The target was a PqqD family protein from Streptococcus.

Target sequence: MKIKSGYMLNKLGNQFVVVAIGDRSKEFQGMIKLNESASFLWKRLEEEMKQDQLVAALQAEYELSEEVARRDVEAFLAILSQQGILAE

Starting minibinder: GASIIDFYFNFIEIIPIKEMSPEELKLYMLVLDDLYLKGEPGISKEEIKKQIKILEKALKEKEQ

Here is the predicted structure of the unmutated complex.
Amino acid sequence: MKIKSGYMLNKLGNQFVVVAIGDRSKEFQGMIKLNESASFLWKRLEEEMKQDQLVAALQAEYELSEEVARRDVEAFLAILSQQGILAE
Amino acid sequence: GASIIDFYFNFIEIIPIKEMSPEELKLYMLVLDDLYLKGEPGISKEEIKKQIKILEKALKEKEQ
């Protein structure tokens, strides 16, 4: 799994914002607001990643149980998949 | 256990331009202005300008 090219993650103050530019903006006209943990997952998905790798990374960074970390990763990935943000 | 980053905290929000508040539109334009000044590999300044114009129009419609 990997984020499609053309999304730009930016930190402005305490906010994490993704914007689409170039060819991506032709498919997506909007803003993606992320909290800190979602921005962490987004940054890792800028490279090819497996779901279990994301779960382990989130668990280690935020000291979460596997159950909570897996649920959060699954919800995040489901949203990205539904919105067509993940490369196939 | 409880988590401060589970789905109850709305960790991702996807906002179409038509649904953005004036504050969100200004934030988006601020990001684009910064990218325009610094330059970004693989993205032309013309494409950045086009997106800024779209946001400016949306902002004017919201402030009316």

All structures and binding outcomes here are computed predictions, with no affinity measurements to back them.

## Step 1: positions 17, 28 and 31

With I17->T, Y28->H and V31->S, the binder ranked about level with the starting design, which remained the template, the design on which changes were made. In the first helix, H28 kept the tyrosine's contacts with target V19 and M31 but lost those with target A20 and G30. S31 gave up packing against target N10, L12 and V19 and met target V17 instead. New hydrogen bonds, including those from loop residue T17 to the backbone of target Q29 and G30, may have compensated.

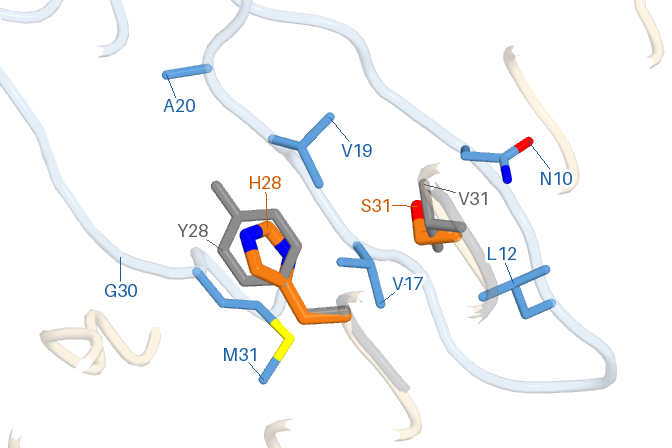
Y28->H and V31->S near target V17, V19 and M31, with old side chains gray, new ones orange and target residues blue. Dashes in these pictures mark polar contacts in a single prediction; the text goes by what most predictions agree on, which may be fewer bonds.

## Step 2: positions 6, 27 and 51

D6->K, L27->V and Q51->M left predicted affinity about the same, and the template stood. Binder position 6 had no stable contact either way. The shorter V27 reached target M31 but no longer L12 or V17, and M51, in the second helix, lost a hydrogen bond to target Q29. New packing by binder Y8 and F11 perhaps offset this.

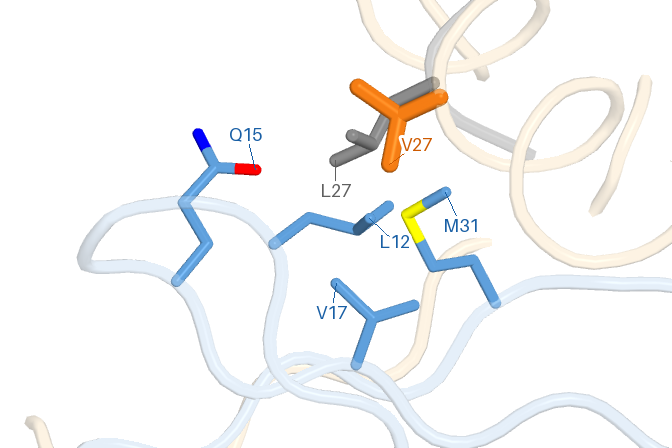
L27->V beside target L12, V17 and M31.

## Step 3: positions 16, 34 and 35

After P16->R, D34->E and L35->I, predicted affinity increased greatly, and this design became the template. In the binder's strand, proline had only grazed the target, whereas the long, polar R16 lay against target F28 and hydrogen-bonded to target Q83. In the first helix, the longer E34 reached target L12, and I35 added target N10 and I21 to its contact with M8. Binder loop residues F9 and N10 also gained hydrogen bonds to target N35, S37 and A38. No single change could be credited.

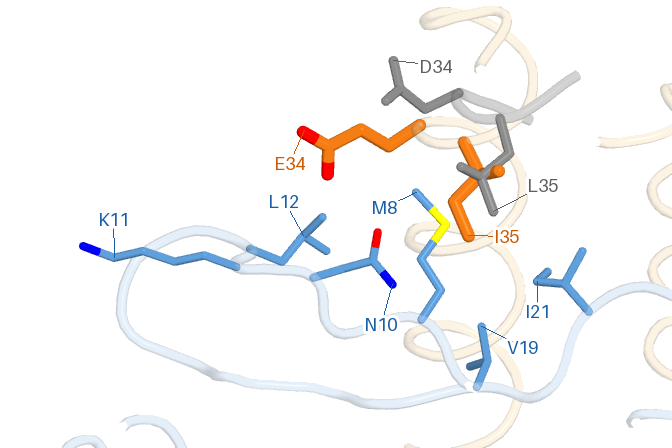
L35->I and D34->E near target M8, N10, L12 and I21.

## Step 4: positions 13, 28 and 31

The design carrying E13->D, Y28->I and V31->F ranked lower and was dropped. D13 kept the backbone pairing with target K33 but lost the salt bridge, probably because aspartate is shorter. I28 lost the tyrosine's hydrogen bond to target G30, while the bulkier F31 exchanged target V17 for M8. The loop hydrogen bonds gained in step 3 also disappeared.

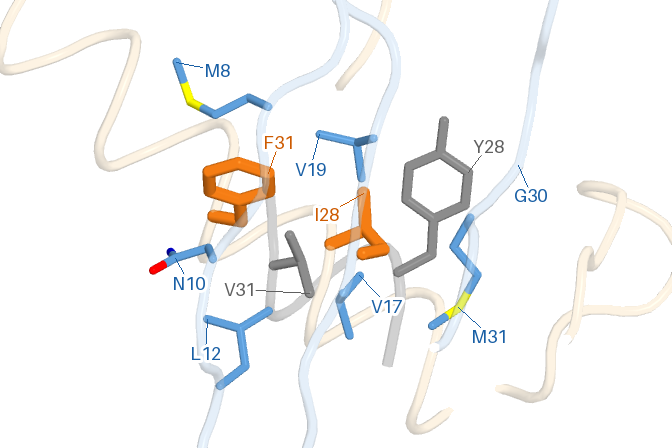
V31->F and Y28->I with target M8, V17, V19 and M31.

## Step 5: positions 20, 40 and 47

M20->K, E40->I and E47->N decreased predicted affinity sharply and were discarded. In the template, loop residue M20 had rested on target G30 and M31, E40 had met target M8, and E47 had only brushed target G22. The new complex could not be modelled reliably, so a penalty for replacing the nonpolar M20 with a charge was only a guess.

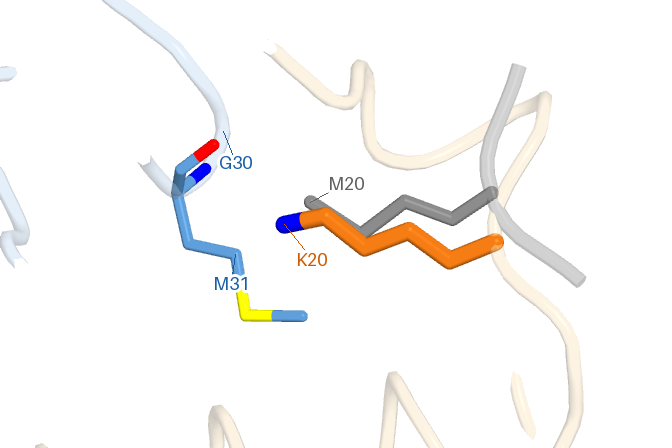
M20->K with target G30 and M31.

## Step 6: positions 28, 30 and 43

Y28->K, L30->I and I43->L ranked lower than the template and were not kept. K28 covered the same target V19, G30 and M31 as tyrosine, and I30 still met target L12. Loop residue L43, however, lost target M8, and the step 3 loop bonds went again. Either loss may have contributed.

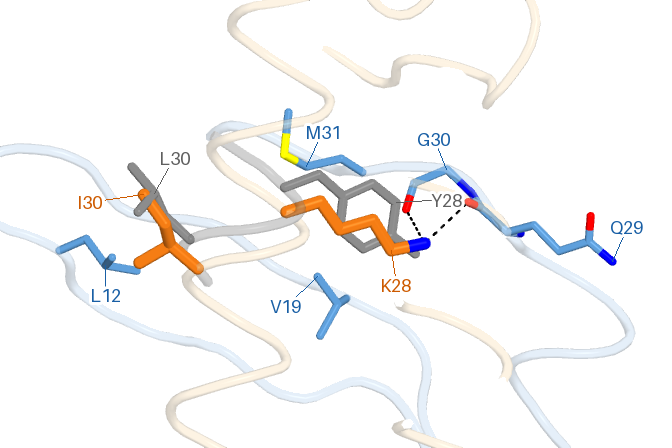
Y28->K and L30->I near target L12, V19, G30 and M31.

## Step 7: positions 24, 34 and 35

A large decrease in predicted affinity followed E24->K, E34->N and I35->V, so the template stayed. In the first helix, E24 had formed a salt bridge with target K33, and lysine replaced that attraction with likely repulsion. The smaller N34 hardly reached target L12, and V35 kept only target M8. The step 3 loop bonds were also absent.

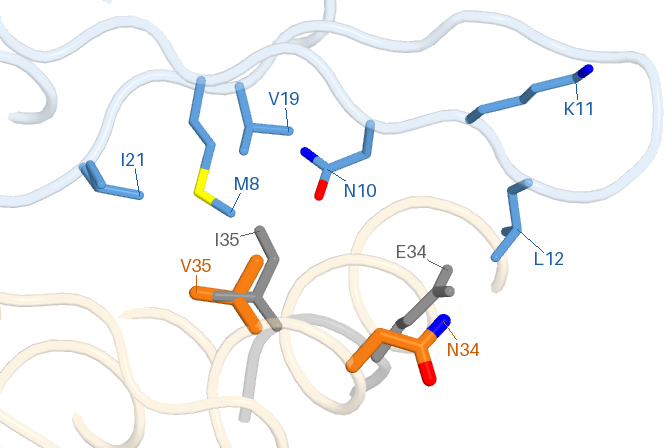
I35->V and E34->N beside target M8, N10, L12 and I21.

## Step 8: positions 9, 30 and 51

With F9->L, L30->I and Q51->N, the design ranked lower and was set aside. F9 had packed against target Y62 and L64 while its backbone bonded to target N35, S37 and D72. L9 made no lasting contact, and neighbouring binder N10 lost its bonds to target S37 and A38, suggesting a looser loop. I30 retained target L12, and N51 bonded to target S25 instead of Q29.

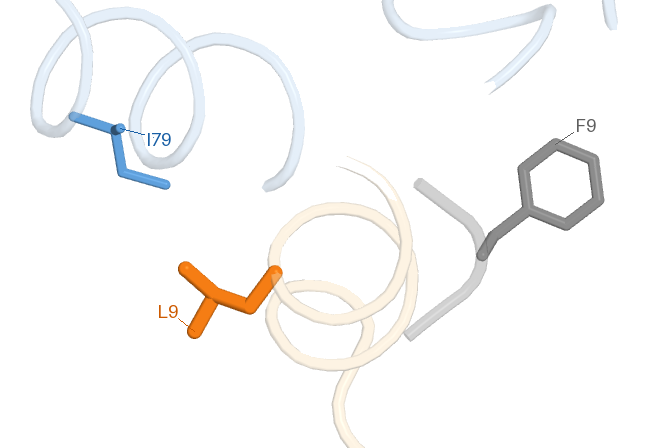
F9->L with target I79, the old binder overlaid on the new pose.

## Step 9: positions 11, 12 and 51

Predicted affinity decreased with F11->I, I12->M and Q51->D, and none was carried forward. I11 gained target F76 and I79, and M12 extended to target L80. This extra hydrophobic contact apparently did not make up for losing the bond from binder Q51 to target Q29 and the step 3 loop bonds.

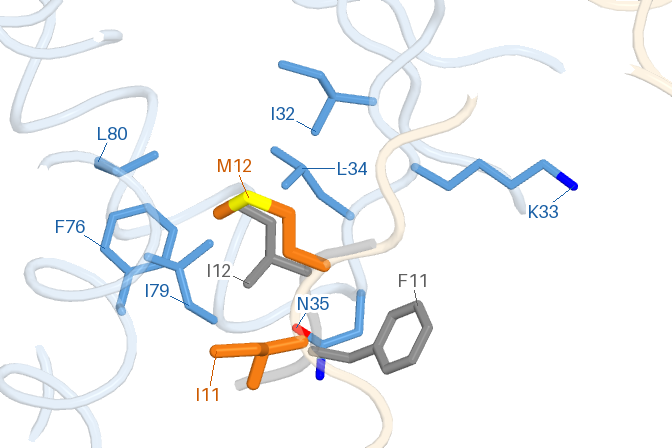
I12->M and F11->I near target L34, F76, I79 and L80.

## Step 10: positions 14, 24 and 34

The combination of I14->L, E24->K and E34->Y ranked far lower, leaving the template in place. In the strand, L14 preserved contacts with target F28, I32 and Q83. Y34 lost target L12, K24 again broke the salt bridge to target K33, and the step 3 loop bonds went too. The parallel with step 7 suggested a costly charge reversal, although both steps also changed position 34.

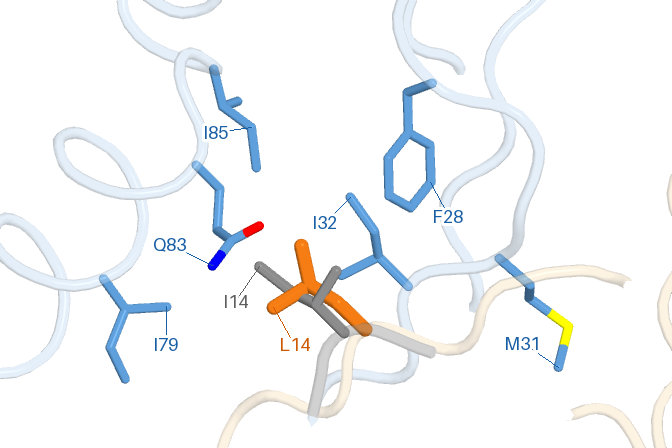
I14->L among target F28, I32 and Q83.

## Step 11: positions 8, 9 and 16

Y8->N, F9->Y and R16->M made little difference to the ranking and were not adopted. Neither N8 nor Y9 held the target steadily, binder N10 lost its bonds to target S37 and A38, and M16 traded target F28 and Q83 for Q29 and G30. Binder I4 and I5 settled against target S37 and D72, possibly compensating. Losing the loop bonds therefore did not always lower the rank.

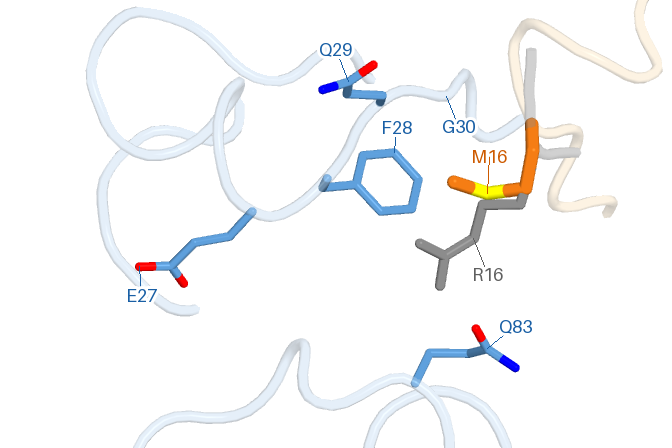
R16->M near target F28, Q29, G30 and Q83.

## Step 12: positions 15, 24 and 27

I15->M, E24->M and L27->I decreased predicted affinity, so the template was retained. M15 kept both the backbone pairing with target M31 and the packing against target K33. The likelier costs lay in the helix, where uncharged M24 could form no salt bridge with target K33 and I27 lost target V17.

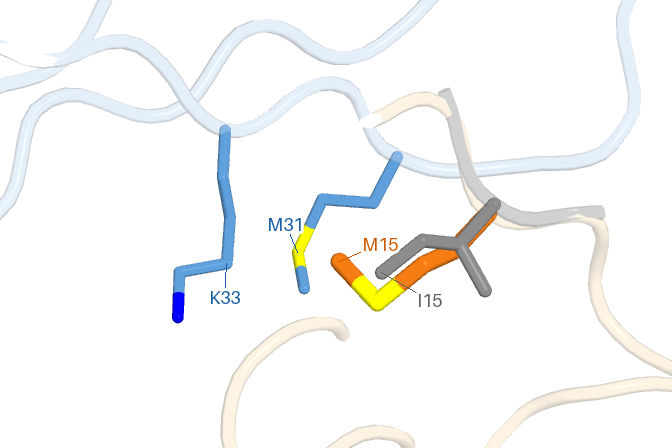
I15->M beside target M31 and K33.

## Step 13: positions 8, 12 and 17

After Y8->N, I12->W and I17->H, the design ranked far lower and was dropped. W12 kept the isoleucine's hydrophobic partners and added target W42, L80 and I85, but its bulk may have displaced the adjoining loop, whose step 3 bonds vanished. H17 kept only its backbone bond to target Q29, and N8 lost the tyrosine's faint contact with target D72.

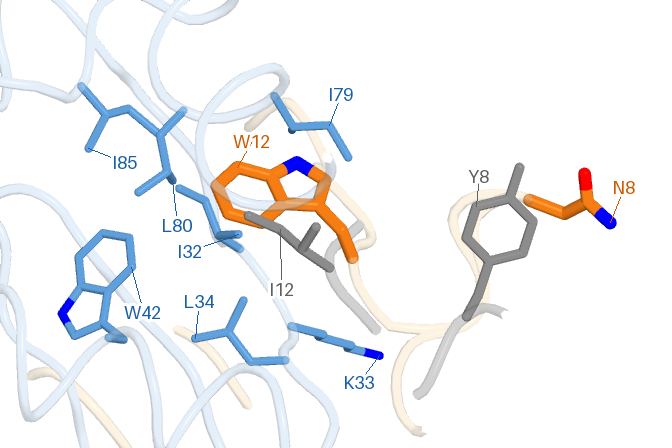
I12->W and Y8->N with target L34, W42, L80 and I85.

## Step 14: positions 10, 40 and 43

N10->Y, E40->V and I43->V ranked higher and together formed the new template. Binder N10 had relied largely on hydrogen bonds, whereas Y10 lay across target A38, D72, A75, F76 and I79, a mostly nonpolar helical surface that plausibly suited a ring. V40 added target I21 to M8, and V43 exchanged target M8 for G22 while keeping I21. Any of the three could have helped.

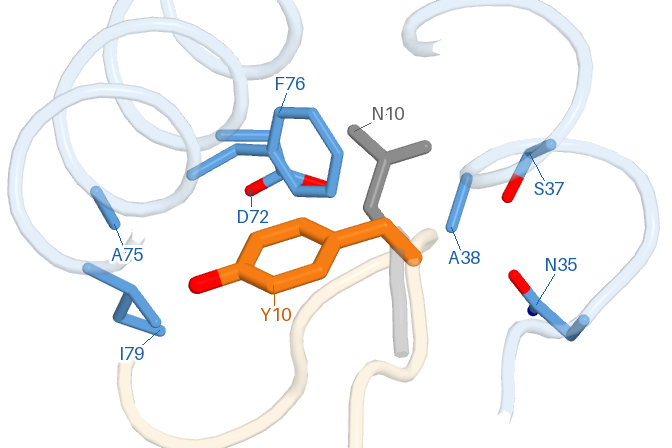
N10->Y near target A38, D72, A75, F76 and I79.

## Step 15: positions 11, 24 and 35

With F11->N, E24->V and I35->K, predicted affinity decreased, and the step 14 template stood. N11 preserved the contacts with target N35. V24 lost the salt bridge to target K33, and binder V31 slipped off target V17 and V19. K35 hydrogen-bonded to target N10 but put a charge beside the nonpolar target M8 and I21, possibly another cost.

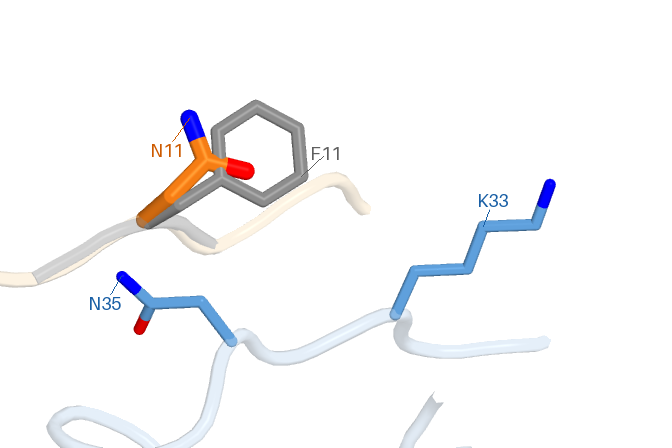
F11->N beside target K33 and N35.

## Step 16: positions 9, 15 and 28

F9->E, I15->V and Y28->H increased predicted affinity and were all kept. E9 retained backbone bonds to target N35 and S37 but released target Y62, L64 and D72. V15 lost packing against target K33, and H28 lost target G30. These losses did not explain the gain. It may have come from binder Y8, which moved onto target S37, L58 and Y62, taking over the patch F9 had vacated.

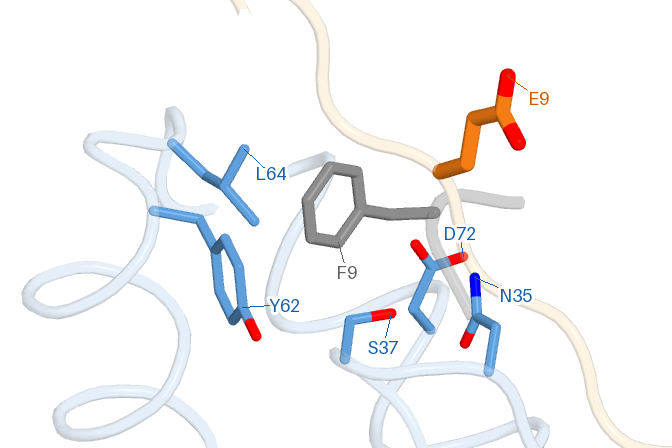
F9->E near target N35, S37, Y62, L64 and D72.

## The design and its lessons

The step 16 design was the best overall and ranked far higher than the start, with a confidently predicted interface. It carried the changes from steps 3, 14 and 16.

Final sequence: GASIIDFYEYFIEIVRIKEMSPEELKLHMLVLDEIYLKGVPGVSKEEIKKQIKILEKALKEKEQ

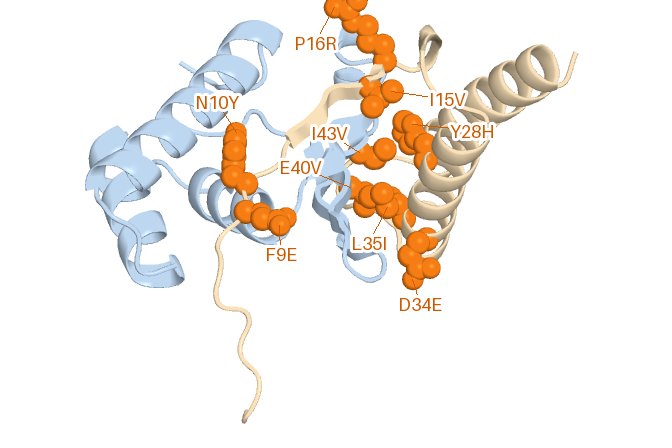
The whole final complex, with the target pale blue, the binder pale orange and side chains that differ from the start as orange spheres.

Because changes always came in groups, the preferences at single positions remained inferences. The predictions favored a binder strand and flanking residues, at positions 11, 13, 15 and 17, whose backbone paired with target N35, K33, M31 and Q29. Between these, the medium-sized hydrophobic I12 and I14 covered target F28, I32, L34, F76 and I79. In the preceding loop, aromatic Y8 and Y10 lay against the target's helices, and glutamates at binder positions 13 and 24 both bridged to target K33.

The predictions also favored nonpolar side chains at binder positions 20, 27, 31, 35, 40 and 43, spread over target M8, L12, V17, V19, I21 and M31, with tyrosine or histidine at binder position 28. Binder R16 and E34 arrived with the largest gain but were not among the final contacts.

The clearest thing to avoid was replacing binder E24: every design that did so ranked lower, and those with lysine far lower. Tryptophan at binder position 12, aspartate at 13 and lysine at 20 or 35 also appeared only in designs with decreased predicted affinity.